# Side-chain changes at the interface of a nanobody and a Strongyloidea galectin

The target is a galectin from Strongyloidea, or possibly one domain of it.

Target sequence: MKLSRLSLRFNINLLKKNGDIALHLNPRFNEKGKGFICGKGKPGCVIRNSLVNGEWGNEEREGKNPFEKGVGFDLEIKNEEYAFQIFVNGERFASYAHRIDPREVGGLQIQGDIELTGIQLVGN

Starting nanobody, numbered sequentially like the target rather than by an antibody scheme: EVKLVESGGGLVQPGGSLRLSCAASGSTIGLYDMGWYRQTPGKQRDLVADISGGSTTDYGDSVKGRFTISRDNTKNTVYLQMNSLKPEDTAVYYCYGEDISFNEYWGQGTQVTVSS

Backbone model:
Amino acid sequence: MKLSRLSLRFNINLLKKNGDIALHLNPRFNEKGKGFICGKGKPGCVIRNSLVNGEWGNEEREGKNPFEKGVGFDLEIKNEEYAFQIFVNGERFASYAHRIDPREVGGLQIQGDIELTGIQLVGN
Amino acid sequence: EVKLVESGGGLVQPGGSLRLSCAASGSTIGLYDMGWYRQTPGKQRDLVADISGGSTTDYGDSVKGRFTISRDNTKNTVYLQMNSLKPEDTAVYYCYGEDISFNEYWGQGTQVTVSS
């Protein structure tokens, strides 16, 4: 997945048919006078979570934010047996253990103030 | 239509406590990022505390250790427990919400006055 422009926030959602979210990938940037979600003094974070039966699970926030405001990037999410593997600009960012059977993922949703310049879906 | 309604403000002595409530209608806020801002006359709104959809909380430096944000999804309500109140905490407190699609919602505000 290629996104050529980055805003204050966006999300990438891998969806089930019922509207649950297997992976909610949500990069955020802390701005002056706006939001402490990533901890005060940090430039930003990348929140990972799942929506299971209509409820959010525990957030995973570890790792340096690899996204830069206003800078294009390549994002790859590999659906492996036990986890999604997330790569940004060819470098591993995070592993996200499955909370929803990955075989039930059937949708992709991209939201926020970003510009999508390319998308590839690769099957086995 | 999503509405946020604050309550629980009032006059309290220094060292006292108040609990603010933000009741939501028109949508289930359990999925939202929620927060409390405060504003004194002539100043910008300051973020006091926030709670993510995944229930991660954070606080402004001046209120850490004294204020606690929480949510009760069965009542569709967010709370701000304010302890050890100081005159500097005097402000209008606003509830704020943001849904997964980045739409923003604000309450009308509730006055908190800390004075002897």

All structures and effects on binding described here are computed rather than measured, and they may be mistaken.

## CDR2 beside the target's E59

With G54L, the predicted hold of the binder on the target loosens greatly compared with the starting design, which serves as the reference until a variant surpasses it. The binder's G54, in CDR2, forms a backbone hydrogen bond to the target's E59, whereas the leucine variant cannot be placed on the target with confidence. Glycine needs little room and permits unusual backbone angles, and either property may matter here.

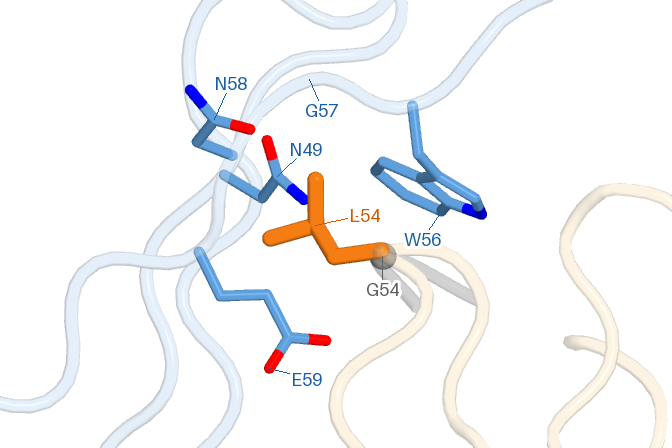
G54L laid onto the reference pose near the target's N49, W56 and E59, with the old side chain gray, the new one orange and target residues blue. Each close-up shows one of several predicted models, with close polar atoms joined by dashes; a bond that most other predictions lack is treated as absent in the text.

Provided G54F is present, the binder's hold on the target is expected to loosen. No reliable pose emerges in which to look for the glycine's bond to the target's E59. The penalty is smaller than with leucine despite the larger side chain, so bulk alone does not set its size.

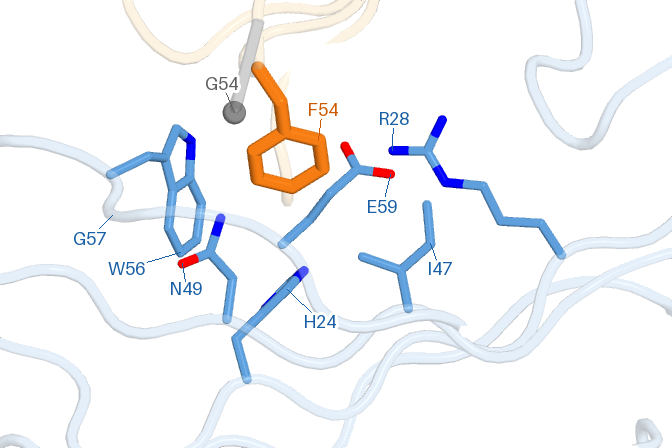
G54F with the target's R28, N49, W56 and E59.

If the binder undergoes G54K, its complex with the target is predicted to form less readily. The lysine only grazes the target's W56, G57 and N58, and the backbone bond to E59 passes to the binder's neighbouring G53. The loop seems to adjust around the side chain without gaining a salt bridge from its charge. The reference keeps its glycine.

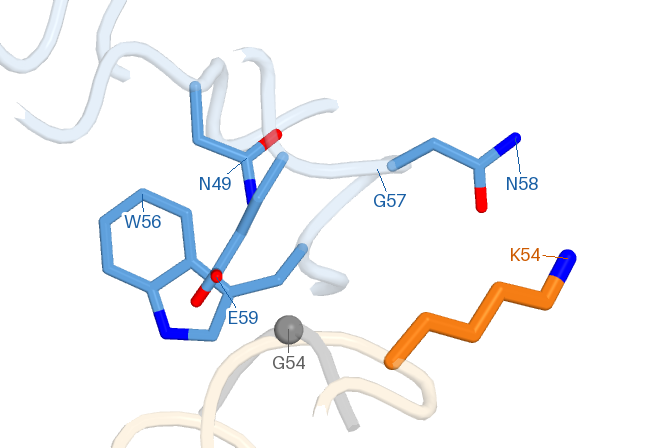
G54K with the target's W56, G57, N58 and E59.

## CDR3 and the flanking loops

It is through Y96F that the binder is next modified, and its computed affinity for the target holds about steady. The tyrosine, at the base of CDR3, makes only glancing contact with the target's K34, while the phenylalanine rests against the target's F36. Removing the hydroxyl suits a nonpolar neighbour, but the new contact brings no clear advantage, and the reference is unchanged.

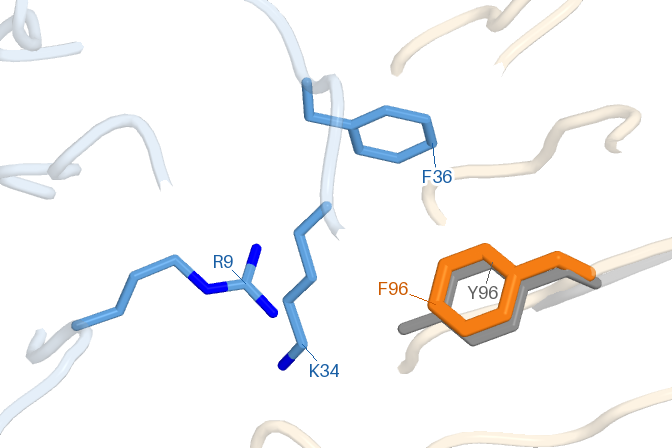
Y96F with the target's R9, K34 and F36.

With T56V+Y96F+F102Y introduced, the predicted affinity of the binder for the target rises, and this variant becomes the reference. In CDR2, valine gives up the threonine's hydrogen bond to the target's E59 and instead lies against both E59 and R61. The binder's F96 again meets the target's F36.

In CDR3, F102 sits against the target's R9, F10, Q111 and G112. Tyrosine keeps all of this packing except that with Q111, and adds hydrogen bonds to the backbone of F10 and N11 and to the side chains of N11 and N26. Nearby, the binder's E98 settles against R9, and its I100 gains a backbone bond to Q111. A hydroxyl reaching polar groups is a plausible source of the gain, but the changes arrive together and none can be credited alone.

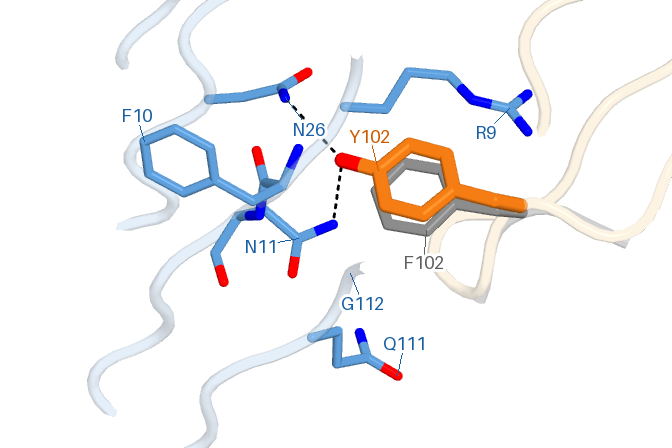
F102Y with the target's R9, F10, N11, N26, Q111 and G112.

It would seem that L31F leaves predicted affinity for the target much lower. In the reference, this CDR1 leucine lies against the target's L51, a good match of aliphatic side chains. With phenylalanine the complex has no dependable arrangement, perhaps because a broad, rigid ring fits poorly in the same space. Leucine is retained.

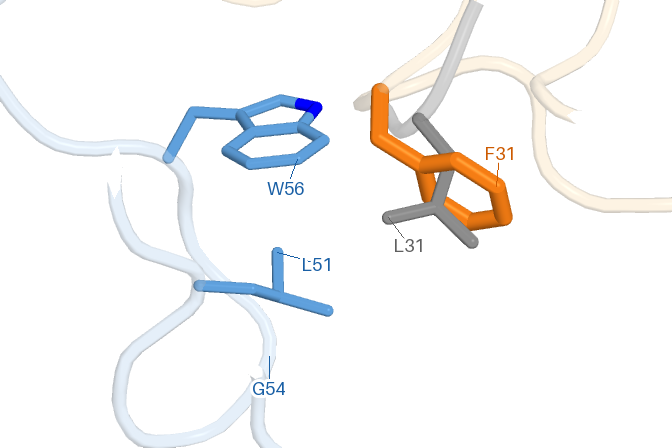
L31F with the target's L51, G54 and W56.

## CDR2 and its neighbours in CDR1

With S52T, the modelled hold of the binder on the target tightens, and the change is carried forward. Serine and threonine at this CDR2 position both form a hydrogen bond to the target's E59. Elsewhere, the binder's Y37 loses a bond to the backbone of the target's G35, and its E98 no longer presses against R9. These contacts do not explain the gain, although threonine's branched side chain might hold the hydroxyl more steadily.

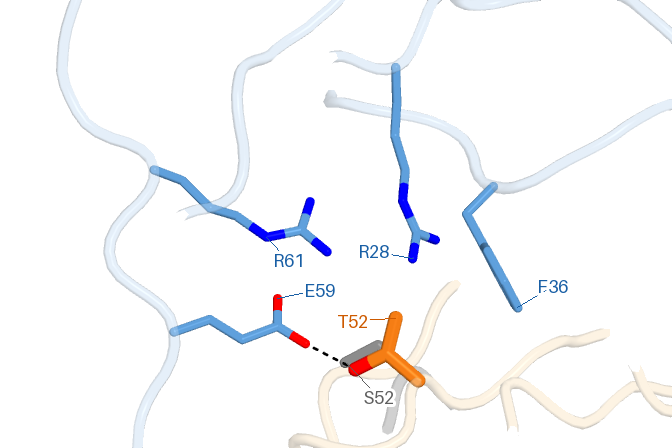
S52T with the target's R28, F36, E59 and R61.

Provided T52P is present, the binder's hold on the target is predicted to loosen sharply, so threonine stays. Proline has no hydroxyl to offer the target's E59, and it also removes a backbone NH and constrains the chain. Any of these could account for the variant's lack of a credible pose.

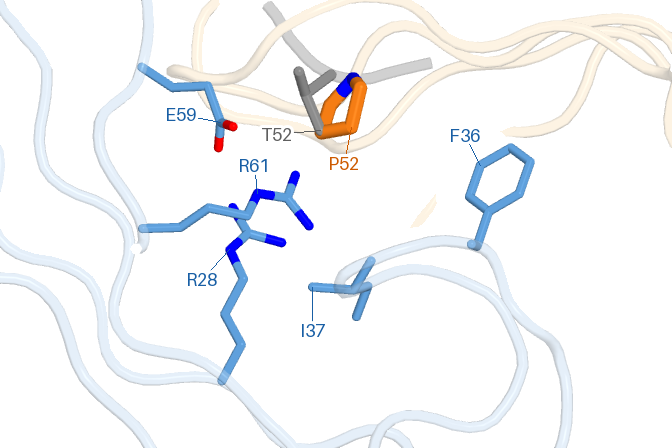
T52P with the target's R28, F36, I37, E59 and R61.

If the binder undergoes G30Y+L31T+D50E, its complex with the target is expected to form less readily. In CDR1, Y30 merely brushes the target's G54 and W56, adding little to the glycine's faint contact with W56. T31 keeps the backbone bond to W56 but loses the leucine's packing against the target's L51.

In CDR2, D50 only skims the target's G35, F36 and I37, whereas the longer glutamate lies against G35 and I37 and bonds to the backbone of F36 and I37. Meanwhile, the binder's V56 loses contact with the target's R61. The lost packing may outweigh the new bonds, but the individual effects cannot be separated, and the set is dropped.

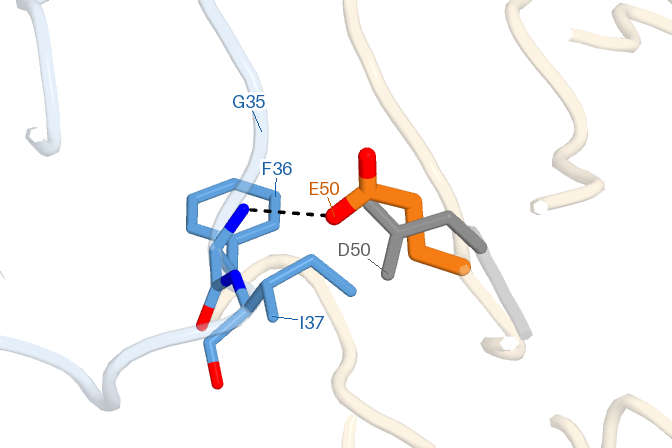
D50E with the target's G35, F36 and I37.

It is through G30H+D50M+G53D that the binder is then altered, and its predicted affinity for the target falls steeply. The binder's G30 and G53 both lie at the margin of the target's W56, and D50 is loosely beside the target's G35 to I37. The variant has no trustworthy pose. Replacing two glycines could crowd or reshape the loops, though the methionine may equally be responsible. None of these changes is kept.

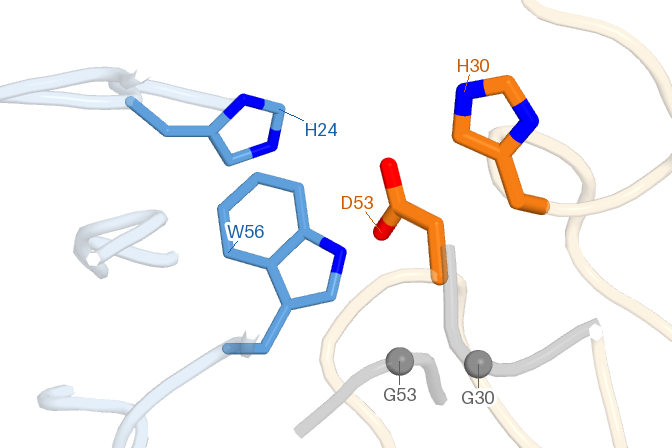
G53D and G30H with the target's H24 and W56.

## Contacts around the target's N11 and E59

With Y102A introduced, the computed affinity of the binder for the target drops by a large margin. The tyrosine lies against the target's R9, F10, N11 and G112 and forms hydrogen bonds to F10, N11 and N26, while alanine makes no lasting contact. The binder's I100 also loses its bond to the target's Q111, and V56 its contact with R61, although L31 now meets the target's W56. This single change suggests that the tyrosine anchors CDR3, and it stays in the reference.

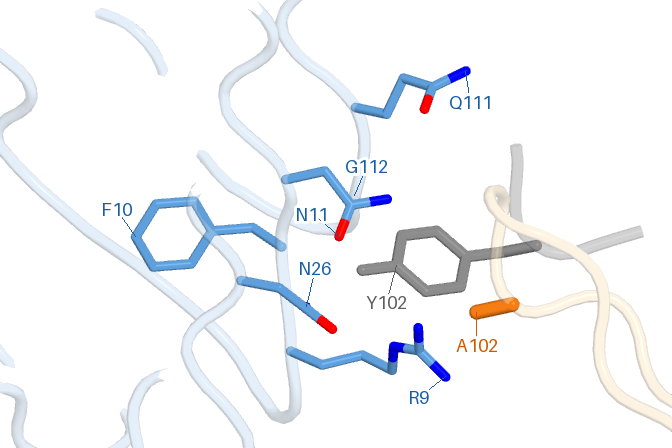
Y102A with the target's R9, F10, N11, N26, Q111 and G112.

It would seem that G54D leaves modelled affinity for the target far lower. In the current reference, the binder's G54 makes only light contact with the target's N49, W56, G57 and E59. Aspartate gives no convincing pose and is not adopted. Repulsion from E59 may add to the difficulty, but cannot be the general explanation, since neutral and positive replacements also fare poorly.

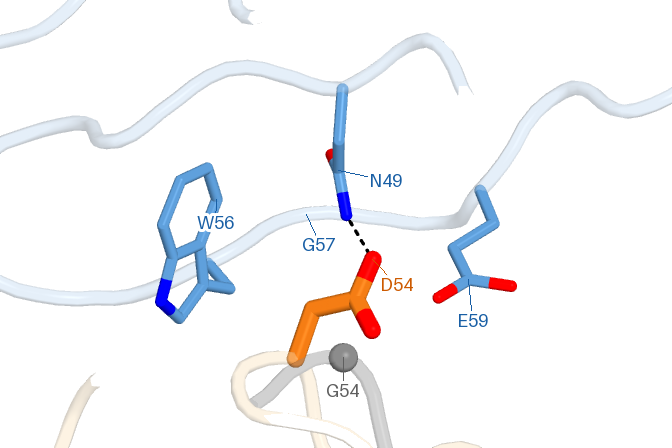
G54D with the target's N49, W56, G57 and E59.

With G54A, the predicted hold of the binder on the target loosens. The new methyl group rests against the target's E59, and the binder's L31 gains contact with W56, but V56 parts from the target's R61 and I100 loses its bond to Q111. That even alanine is unfavourable suggests a need for glycine itself, whether for its small size or its backbone freedom. The reference is unchanged.

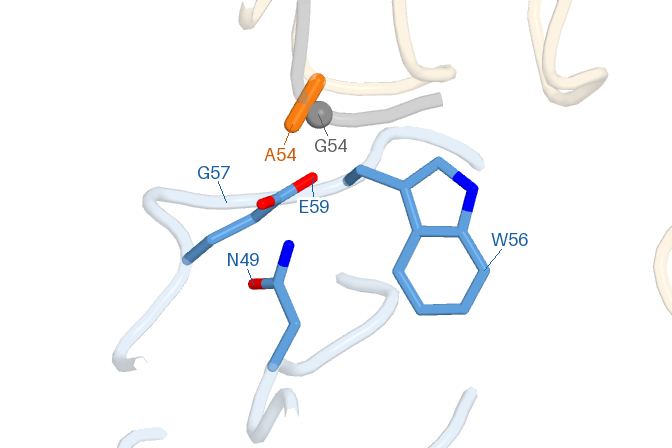
G54A with the target's N49, W56, G57 and E59.

Provided D58Y+I100E+Y102W is present, the binder's hold on the target is expected to weaken greatly. In the reference, the binder's D58 lies against the target's I37, I100 bonds through its backbone to N11 and Q111, and Y102 makes its polar and packing contacts around N11. The variant enlarges position 58, charges position 100 and replaces the phenol with a bulkier indole. Without a secure pose, the loss cannot be assigned among them, and all are set aside.

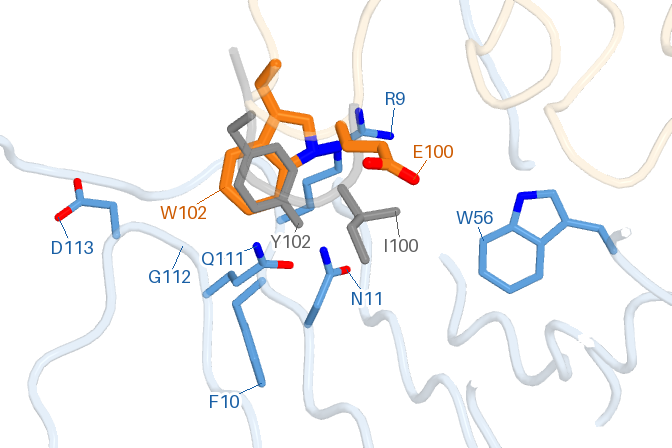
Y102W and I100E with the target's R9, F10, N11, W56, Q111 and D113.

If the binder undergoes T52N+V56H+Y102Q, its complex with the target is predicted to form much less readily. These changes replace the hydroxyl bonded to the target's E59, the valine against E59 and R61, and the ring beside R9 and F10. All the new side chains can form hydrogen bonds, yet the binder finds no well-defined position. Shape and reach probably matter as well as polarity, though no single change is isolated. The reference stands.

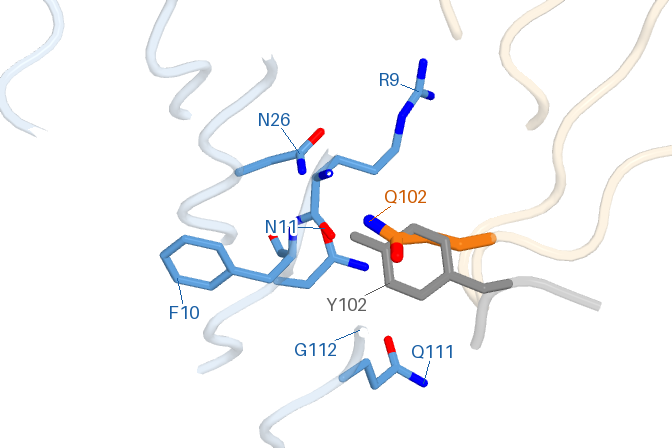
Y102Q with the target's R9, F10, N11, N26, Q111 and G112.

It is through T52I that the binder is modified next, and its computed affinity for the target falls sharply, with no reliable pose. Isoleucine branches as threonine does, but is larger and cannot donate a hydrogen bond to the target's E59. Together with the serine and proline results, this points to a need for a small hydroxyl-bearing residue, and T52 is kept.

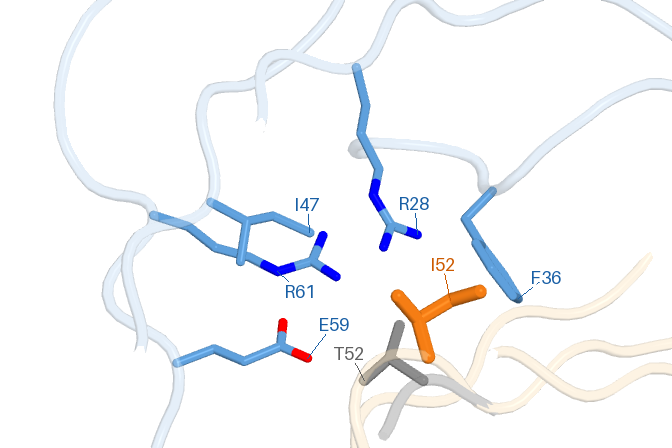
T52I laid onto the reference pose, with the target's R28, F36, I47, E59 and R61.

With V56I introduced, the predicted affinity of the binder for the target declines. Both side chains lie against the target's E59 and R61, so the contacts do not account for the difference. The extra carbon may simply fit less well between these charged residues, and valine remains.

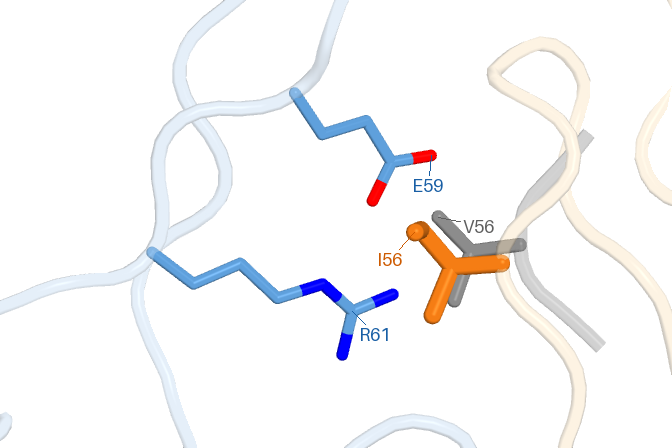
V56I with the target's E59 and R61.

## Nonpolar side chains in CDR1 and CDR3

It would seem that T28I leaves predicted affinity for the target higher, and this variant becomes the reference. Neither threonine nor isoleucine at this CDR1 position makes sustained contact with the target. However, the backbone bond to the target's W56 moves from the binder's L31 to I29, while the binder's Y32 comes to lie against W56 and bonds to the target's N49. The benefit is therefore probably indirect, arising from a different arrangement of the loop.

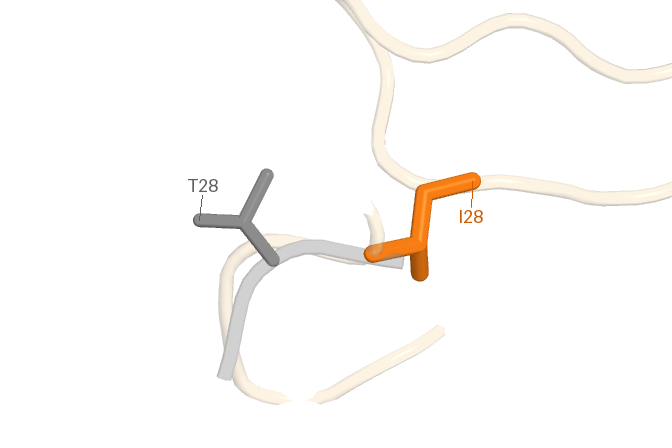
T28I, with no target residue close enough to be drawn.

With Y102L, the modelled hold of the binder on the target loosens. Leucine still meets the target's R9, but loses the tyrosine's packing with F10, N11 and G112 and all its hydrogen bonds. The binder's I100 loses its bond to Q111, while T52 gains contact with the target's I37. Nonpolar bulk appears to replace only part of what tyrosine provides, and the change is not kept.

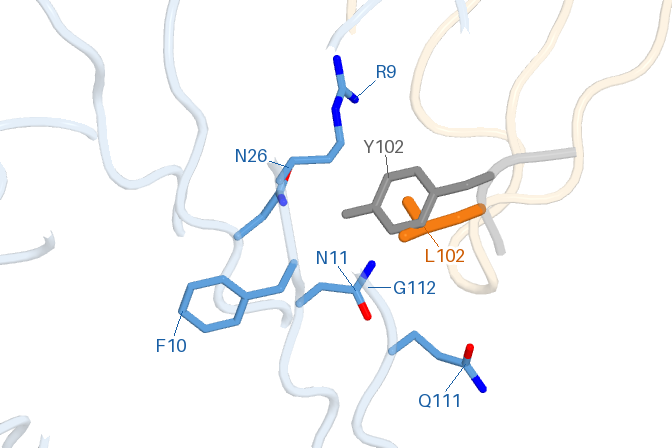
Y102L with the target's R9, F10, N11, N26, Q111 and G112.

## What the target favours

The best design carries T28I+S52T+T56V+Y96F+F102Y. It is predicted to bind far better than the starting nanobody, and its interface is modelled with confidence.

Final sequence: EVKLVESGGGLVQPGGSLRLSCAASGSIIGLYDMGWYRQTPGKQRDLVADITGGSVTDYGDSVKGRFTISRDNTKNTVYLQMNSLKPEDTAVYYCFGEDISYNEYWGQGTQVTVSS

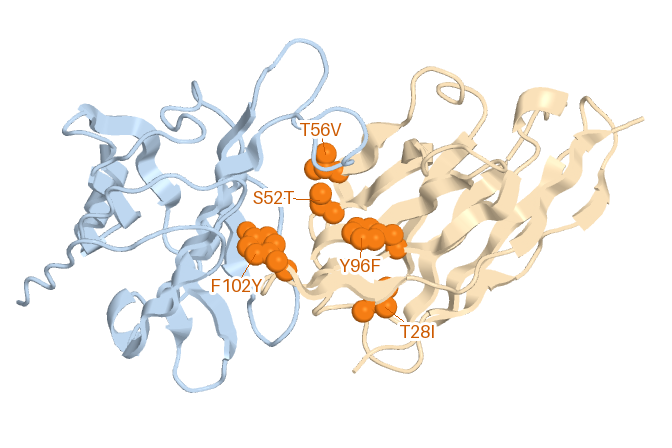
The whole final complex, with the target pale blue, the binder pale orange and the side chains that differ from the start as orange spheres.

In CDR3, the predictions favour tyrosine at position 102, combining a ring against the target's R9, F10 and G112 with hydrogen bonds around N11 and N26. The binder's I100 and S101 support it through bonds to N11 and Q111. Acidic residues meet the target's arginines, with E98 and E104 pairing with R9 and the CDR1 residue D33 with R28, although these pairings are not themselves varied.

Around the target's E59, the predictions favour a compact CDR2: a small hydroxyl side chain at 52, preferably threonine, glycine at 54, and valine rather than isoleucine at 56. In CDR1, they favour leucine over phenylalanine at 31 and isoleucine at 28, which accompanies the placing of Y32 against the target's W56, N49 and E59.

The changes to avoid, on these predictions, are adding a side chain at binder position 54, removing the hydroxyl at 52 and replacing the tyrosine at 102 with an aliphatic residue. A new local contact is not enough by itself, since several variants gain one while losing others and are predicted to bind less well.